Q: The target is flagellin N-methylase from Rhodobacterales, possibly one domain of it: MSIDLTADCSRCAALCCMALAFDKGADFALDKPAGVGCVNLRGDFGCQIHDSRIDAGFSGCLKFDCLGAGQRITQEVFAGVDWRDTPAAIPDIIEAFRILREVHRLHELLGFAADLPLAPAQRDLLHALMEELAPNGGWTADSLNQLPLGRLSSDATSFLGSLKTLAKRGGISGKA

The starting nanobody is: EVQLVESGGGLVQAGGSLRLSCVASGITFGIYFMAWYRQPPGNERDWVATIIAEFTYYADSVKGRFTVSRDNAKNTLYLQMNSLEPEDTATYYCWDLRRKIWGQGTLVTVSS

A: Every structure and outcome here is a computer prediction, with nothing measured in a lab.

Q: With each chain numbered sequentially, what do the binder substitutions I52→N and F55→Q do?

A: Both sit in CDR2, where I52 rests against the target's F112 and A113, and F55 against its T157, L160 and G161. The variant is expected to be a far weaker binder, with no reliable placement on the target. Polar amides probably suit these largely nonpolar helical patches poorly, though neither substitution can be blamed alone. The starting design remains the template, the best so far and the basis for further substitutions.

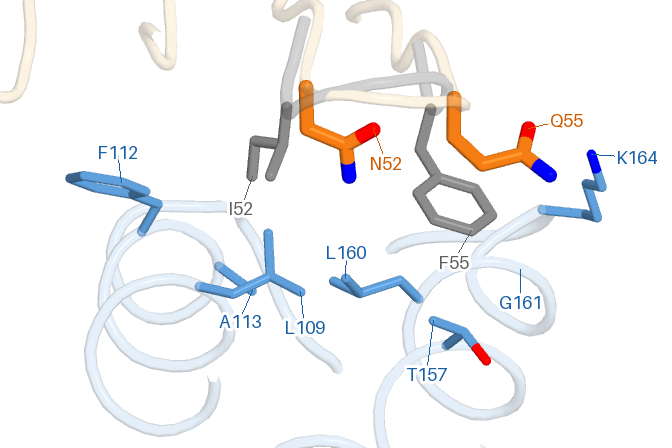
I52→N and F55→Q are overlaid on the template's pose near target F112, A113 and L160, with old side chains gray, new ones orange and target residues blue. Throughout, dashed lines are the polar contacts of just the one model drawn; the discussion ignores those that don't recur across predictions.

Q: What about I31→V with A53→L?

A: I31 in CDR1 has no lasting contact, and A53 in CDR2 only grazes the target's L109. Together the substitutions are expected to help, and both enter the template. V31 still makes no steady contact, while L53 settles against L109. The longer leucine plausibly fills a hydrophobic gap, but its effect is not separated from the valine's.

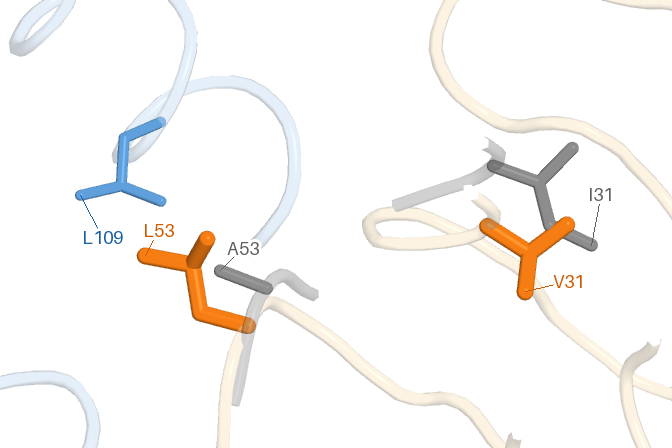
A53→L and I31→V are shown with target L109.

Q: How does R98→V fare?

A: R98 in CDR3 forms a salt bridge with the target's E108 and leans on its F112. Valine is expected to hurt badly, so the template keeps arginine. No dependable complex emerges, probably because a short, neutral side chain offers neither the reach nor the charge to pair with glutamate.

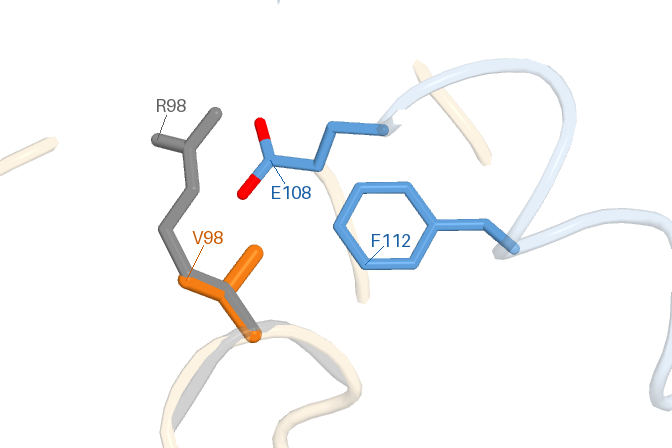
R98→V is superimposed on the template's pose beside target E108 and F112.

Q: And F29→L together with R98→F?

A: F29 in CDR1 lies against the target's K63, while R98 engages its E108 and F112. This variant is expected to be a much weaker binder and is set aside. Its position on the target is uncertain. Losing the salt bridge could be explanation enough, so the effect of leucine at 29 stays unknown.

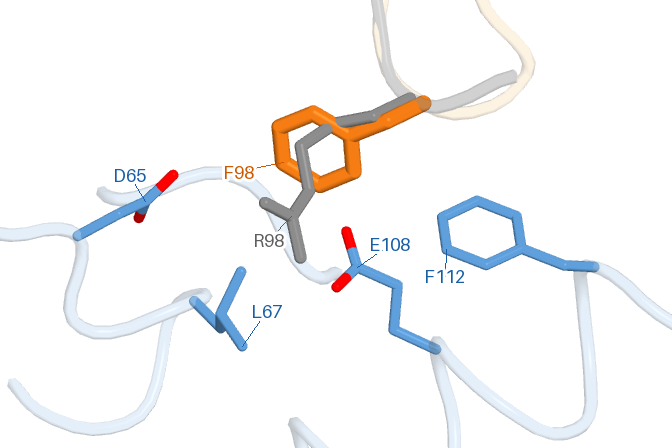
R98→F is laid onto the template's pose among target D65, L67, E108 and F112.

Q: What happens with F29→G and L53→A?

A: These replace the ring touching target K63 and the leucine touching target L109. The pair is expected to hurt greatly, and the template stands. The binder adopts a different pose, in which G29 just brushes the target's F112 and A53 skims its L109 and L160. Removing bulk at two separate contacts may leave too little to hold the earlier orientation.

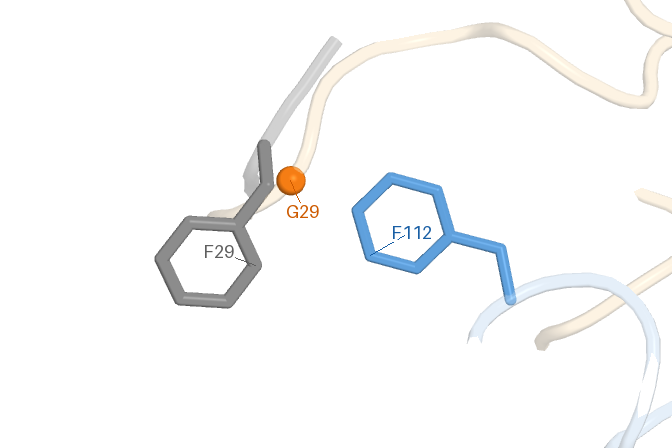
F29→G appears near target F112, with the template laid onto the variant's pose.

Q: What comes of F29→D plus R98→Y?

A: The original residues meet target K63 on one side and target E108 and F112 on the other. A far weaker binder is expected, so neither substitution is kept. There is no trustworthy pose to inspect. Tyrosine can form hydrogen bonds but lacks arginine's positive charge, which may matter here. Aspartate could in principle pair with lysine, yet nothing suggests that it compensates.

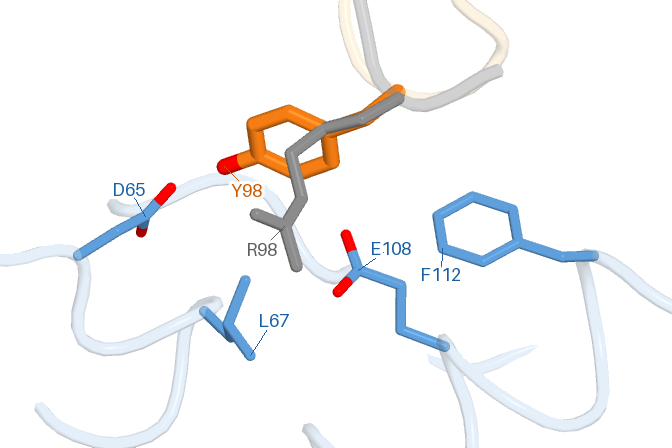
R98→Y is overlaid on the template's pose with target D65, L67, E108 and F112.

Q: How about F55→G with L97→F?

A: F55 covers the target's T157, L160 and G161, and L97 in CDR3 touches its F112. The variant is expected to be a weaker binder, leaving the template as it is. G55 has no steady contact, whereas F97 keeps F112 and also reaches target D115. The lost ring at 55 likely outweighs anything gained at 97, although the two effects are entangled.

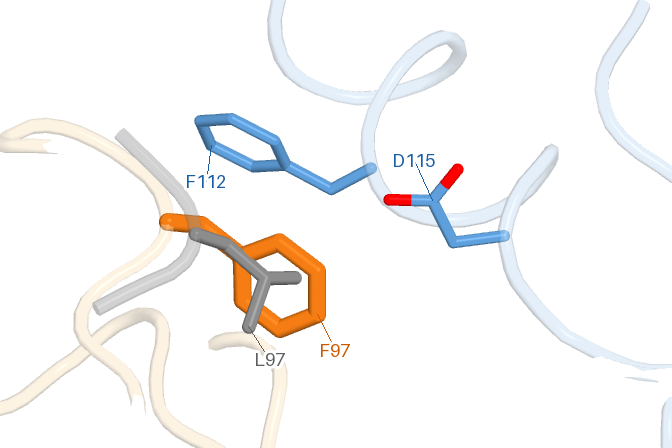
L97→F is shown beside target F112 and D115.

Q: What does L97→Y do by itself?

A: L97 sits against the target's F112. With tyrosine, binding is expected to stay about the same, and the template retains leucine. Y97 still touches F112, but the binder's R98 no longer does. The position seems to accept a ring, perhaps at the cost of its neighbour's share of the same surface.

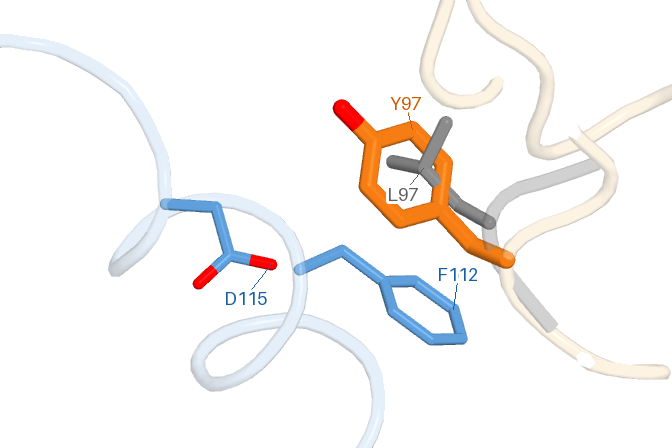
L97→Y is drawn with target F112 and D115.

Q: And R98→A?

A: This trims the arginine that meets target E108 and F112 to a methyl group. The substitution is expected to hurt severely and is dropped. No convincing pose is found. Since small, branched and aromatic replacements all appear in poor variants, the likeliest common cause is the loss of a long, positively charged side chain.

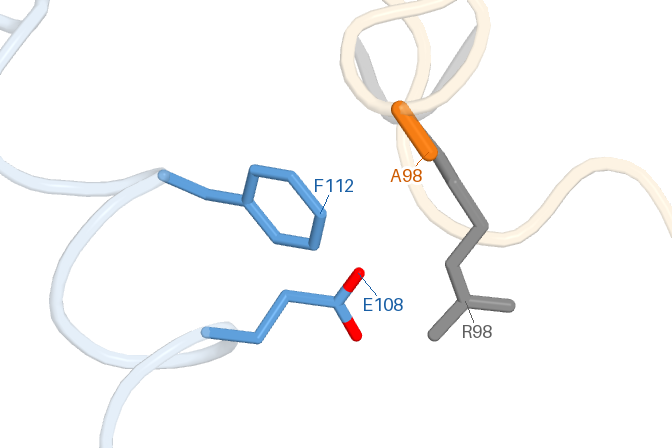
R98→A is placed on the template's pose next to target E108 and F112.

Q: What is the effect of F55→D and Y57→H?

A: F55 lies on the target helix at T157, L160 and G161. Y57, also in CDR2, contacts target L116 and L163 and hydrogen-bonds to the backbone of L160. The variant is expected to be a much weaker binder, and the template is unchanged. Its new contacts cannot be read reliably. Burying aspartate on that helix is probably costly, and histidine may be too short to keep tyrosine's hydrogen bond.

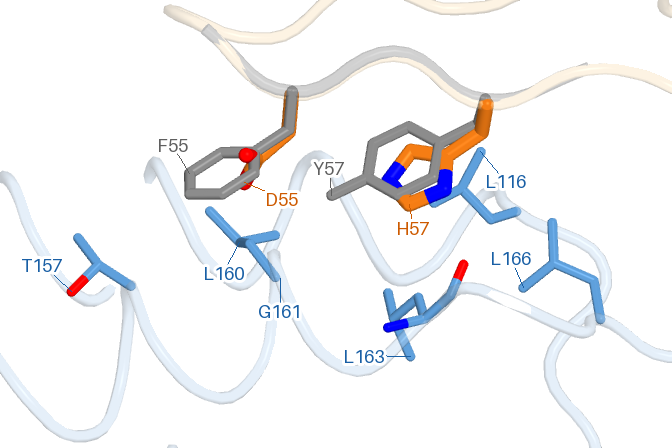
F55→D and Y57→H are superimposed on the template's pose near target L116, T157, L160, G161 and L163.

Q: What about F55→L alone?

A: Leucine replaces the ring over target T157, L160 and G161 while keeping the position hydrophobic. Even so, it is expected to hurt a great deal, and phenylalanine stays. The binder has no well-defined placement. Shape may matter here, since glycine leaves a flat stretch of helix that a ring can cover. The contacts do not explain why the variant with G55 and F97 holds up better.

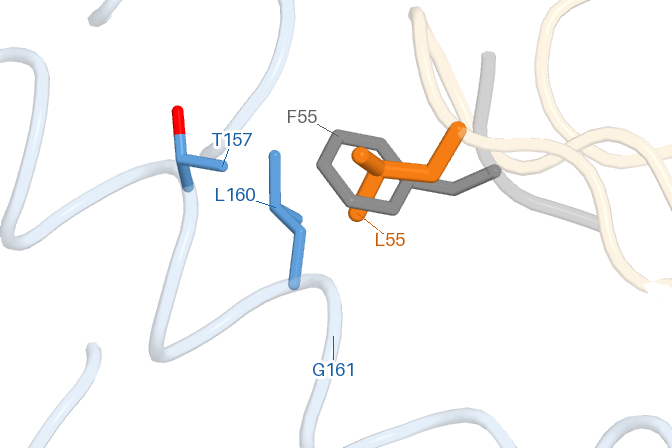
F55→L is shown with target T157, L160 and G161.

Q: How do F29→S and L53→A turn out?

A: F29 and L53 contact the target's K63 and L109, respectively. A much weaker binder is expected, with no settled pose, so the template carries on. The starting design manages with alanine at 53, which points toward the loss of F29 as a contributor, but no variant so far isolates it.

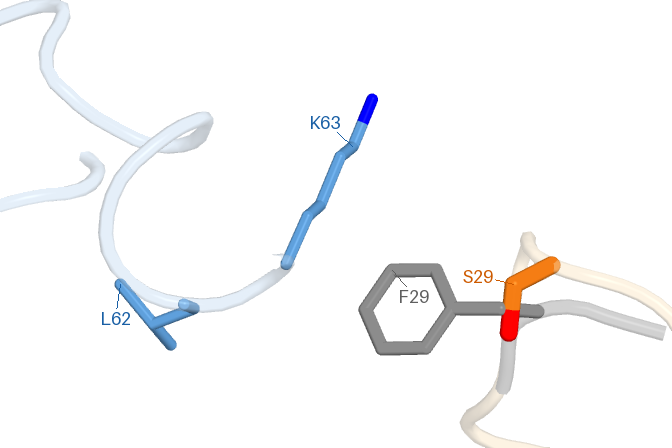
F29→S is laid onto the template's pose beside target L62 and K63.

Q: What does F33→H do?

A: F33 in CDR1 presses against the target's F112. The variant is expected to be a stronger binder and becomes the template. H33 touches the same residue, so the contacts alone do not explain the gain. Possibly a smaller, more polar ring fits better among the binder side chains gathered around F112.

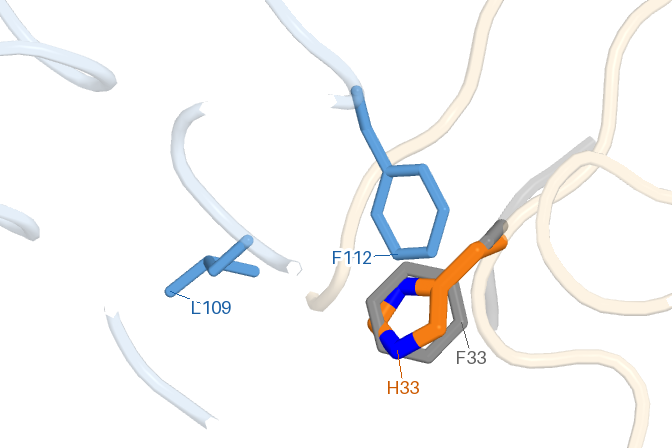
F33→H is drawn near target L109 and F112.

Q: And I52→G?

A: In the current template, I52 nestles against target L109 and F112. Glycine is expected to hurt heavily, so isoleucine remains. No reliable arrangement is predicted. Deleting the side chain probably opens a cavity in the hydrophobic contact and may also loosen CDR2.

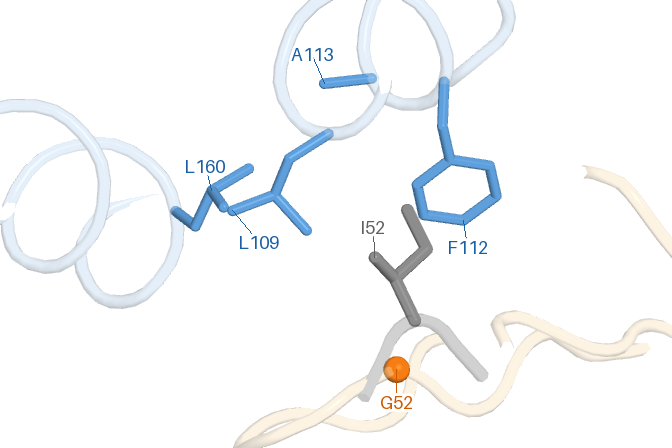
I52→G is shown among target L109, F112, A113 and L160.

Q: What happens with I27→W?

A: I27 in CDR1 makes no consistent contact with the target. The substitution is expected to make little difference and is not carried forward. W27 does reach the target's I54 and L62, but this peripheral contact may repay no more than the cost of positioning a bulky ring.

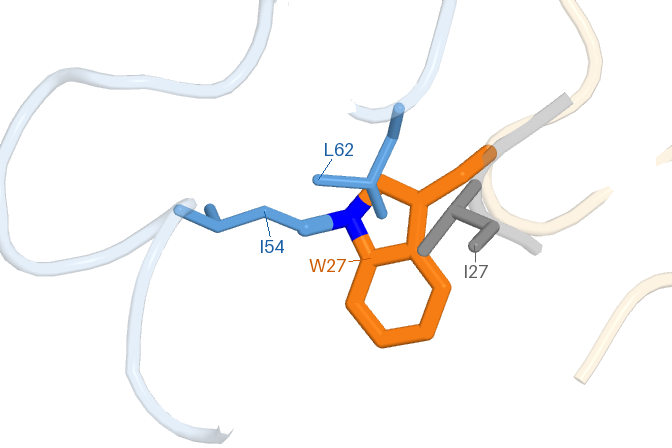
I27→W appears with target I54 and L62.

Q: Which design comes out best overall?

A: The template carrying I31→V, F33→H and A53→L is expected to be a stronger binder than the starting design, and its interface is predicted with confidence. Its sequence is: EVQLVESGGGLVQAGGSLRLSCVASGITFGVYHMAWYRQPPGNERDWVATIILEFTYYADSVKGRFTVSRDNAKNTLYLQMNSLEPEDTATYYCWDLRRKIWGQGTLVTVSS

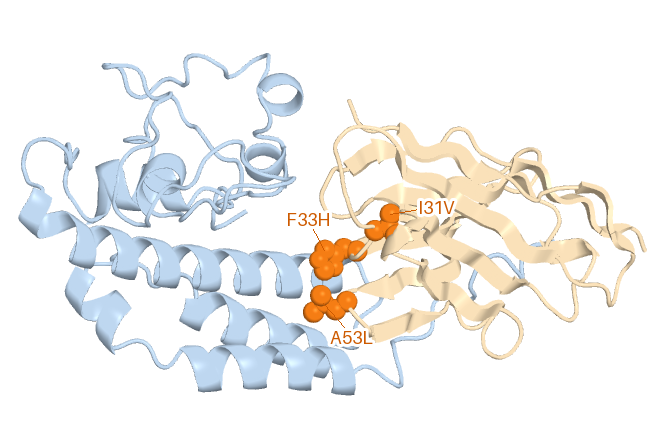
The whole final complex has the target in pale blue and the binder in pale orange, with I31→V, F33→H and A53→L as orange spheres.

Q: What does this target want from a binder?

A: The predictions favor a mostly hydrophobic face with a few well-placed polar groups. Single substitutions make the clearest case for three binder residues: a long, positive R98 for target E108, a branched, nonpolar I52 for target L109 and F112, and an aromatic F55 over target T157, L160 and G161. Against F112, they prefer histidine to phenylalanine at binder position 33, and accept either leucine or tyrosine at 97.

Paired substitutions give less direct support for L53 against target L109, F29 against target K63, and Y57 with its backbone hydrogen bond. The binder's framework adds W47 against target L116, P117 and L166, and T50 against L116, though neither is varied.

The predictions argue against removing the charge at 98, stripping the side chain at 52, or trading the ring at 55 for something polar or aliphatic. Extra contact at the edge, as with tryptophan at 27, brings no expected gain in binding.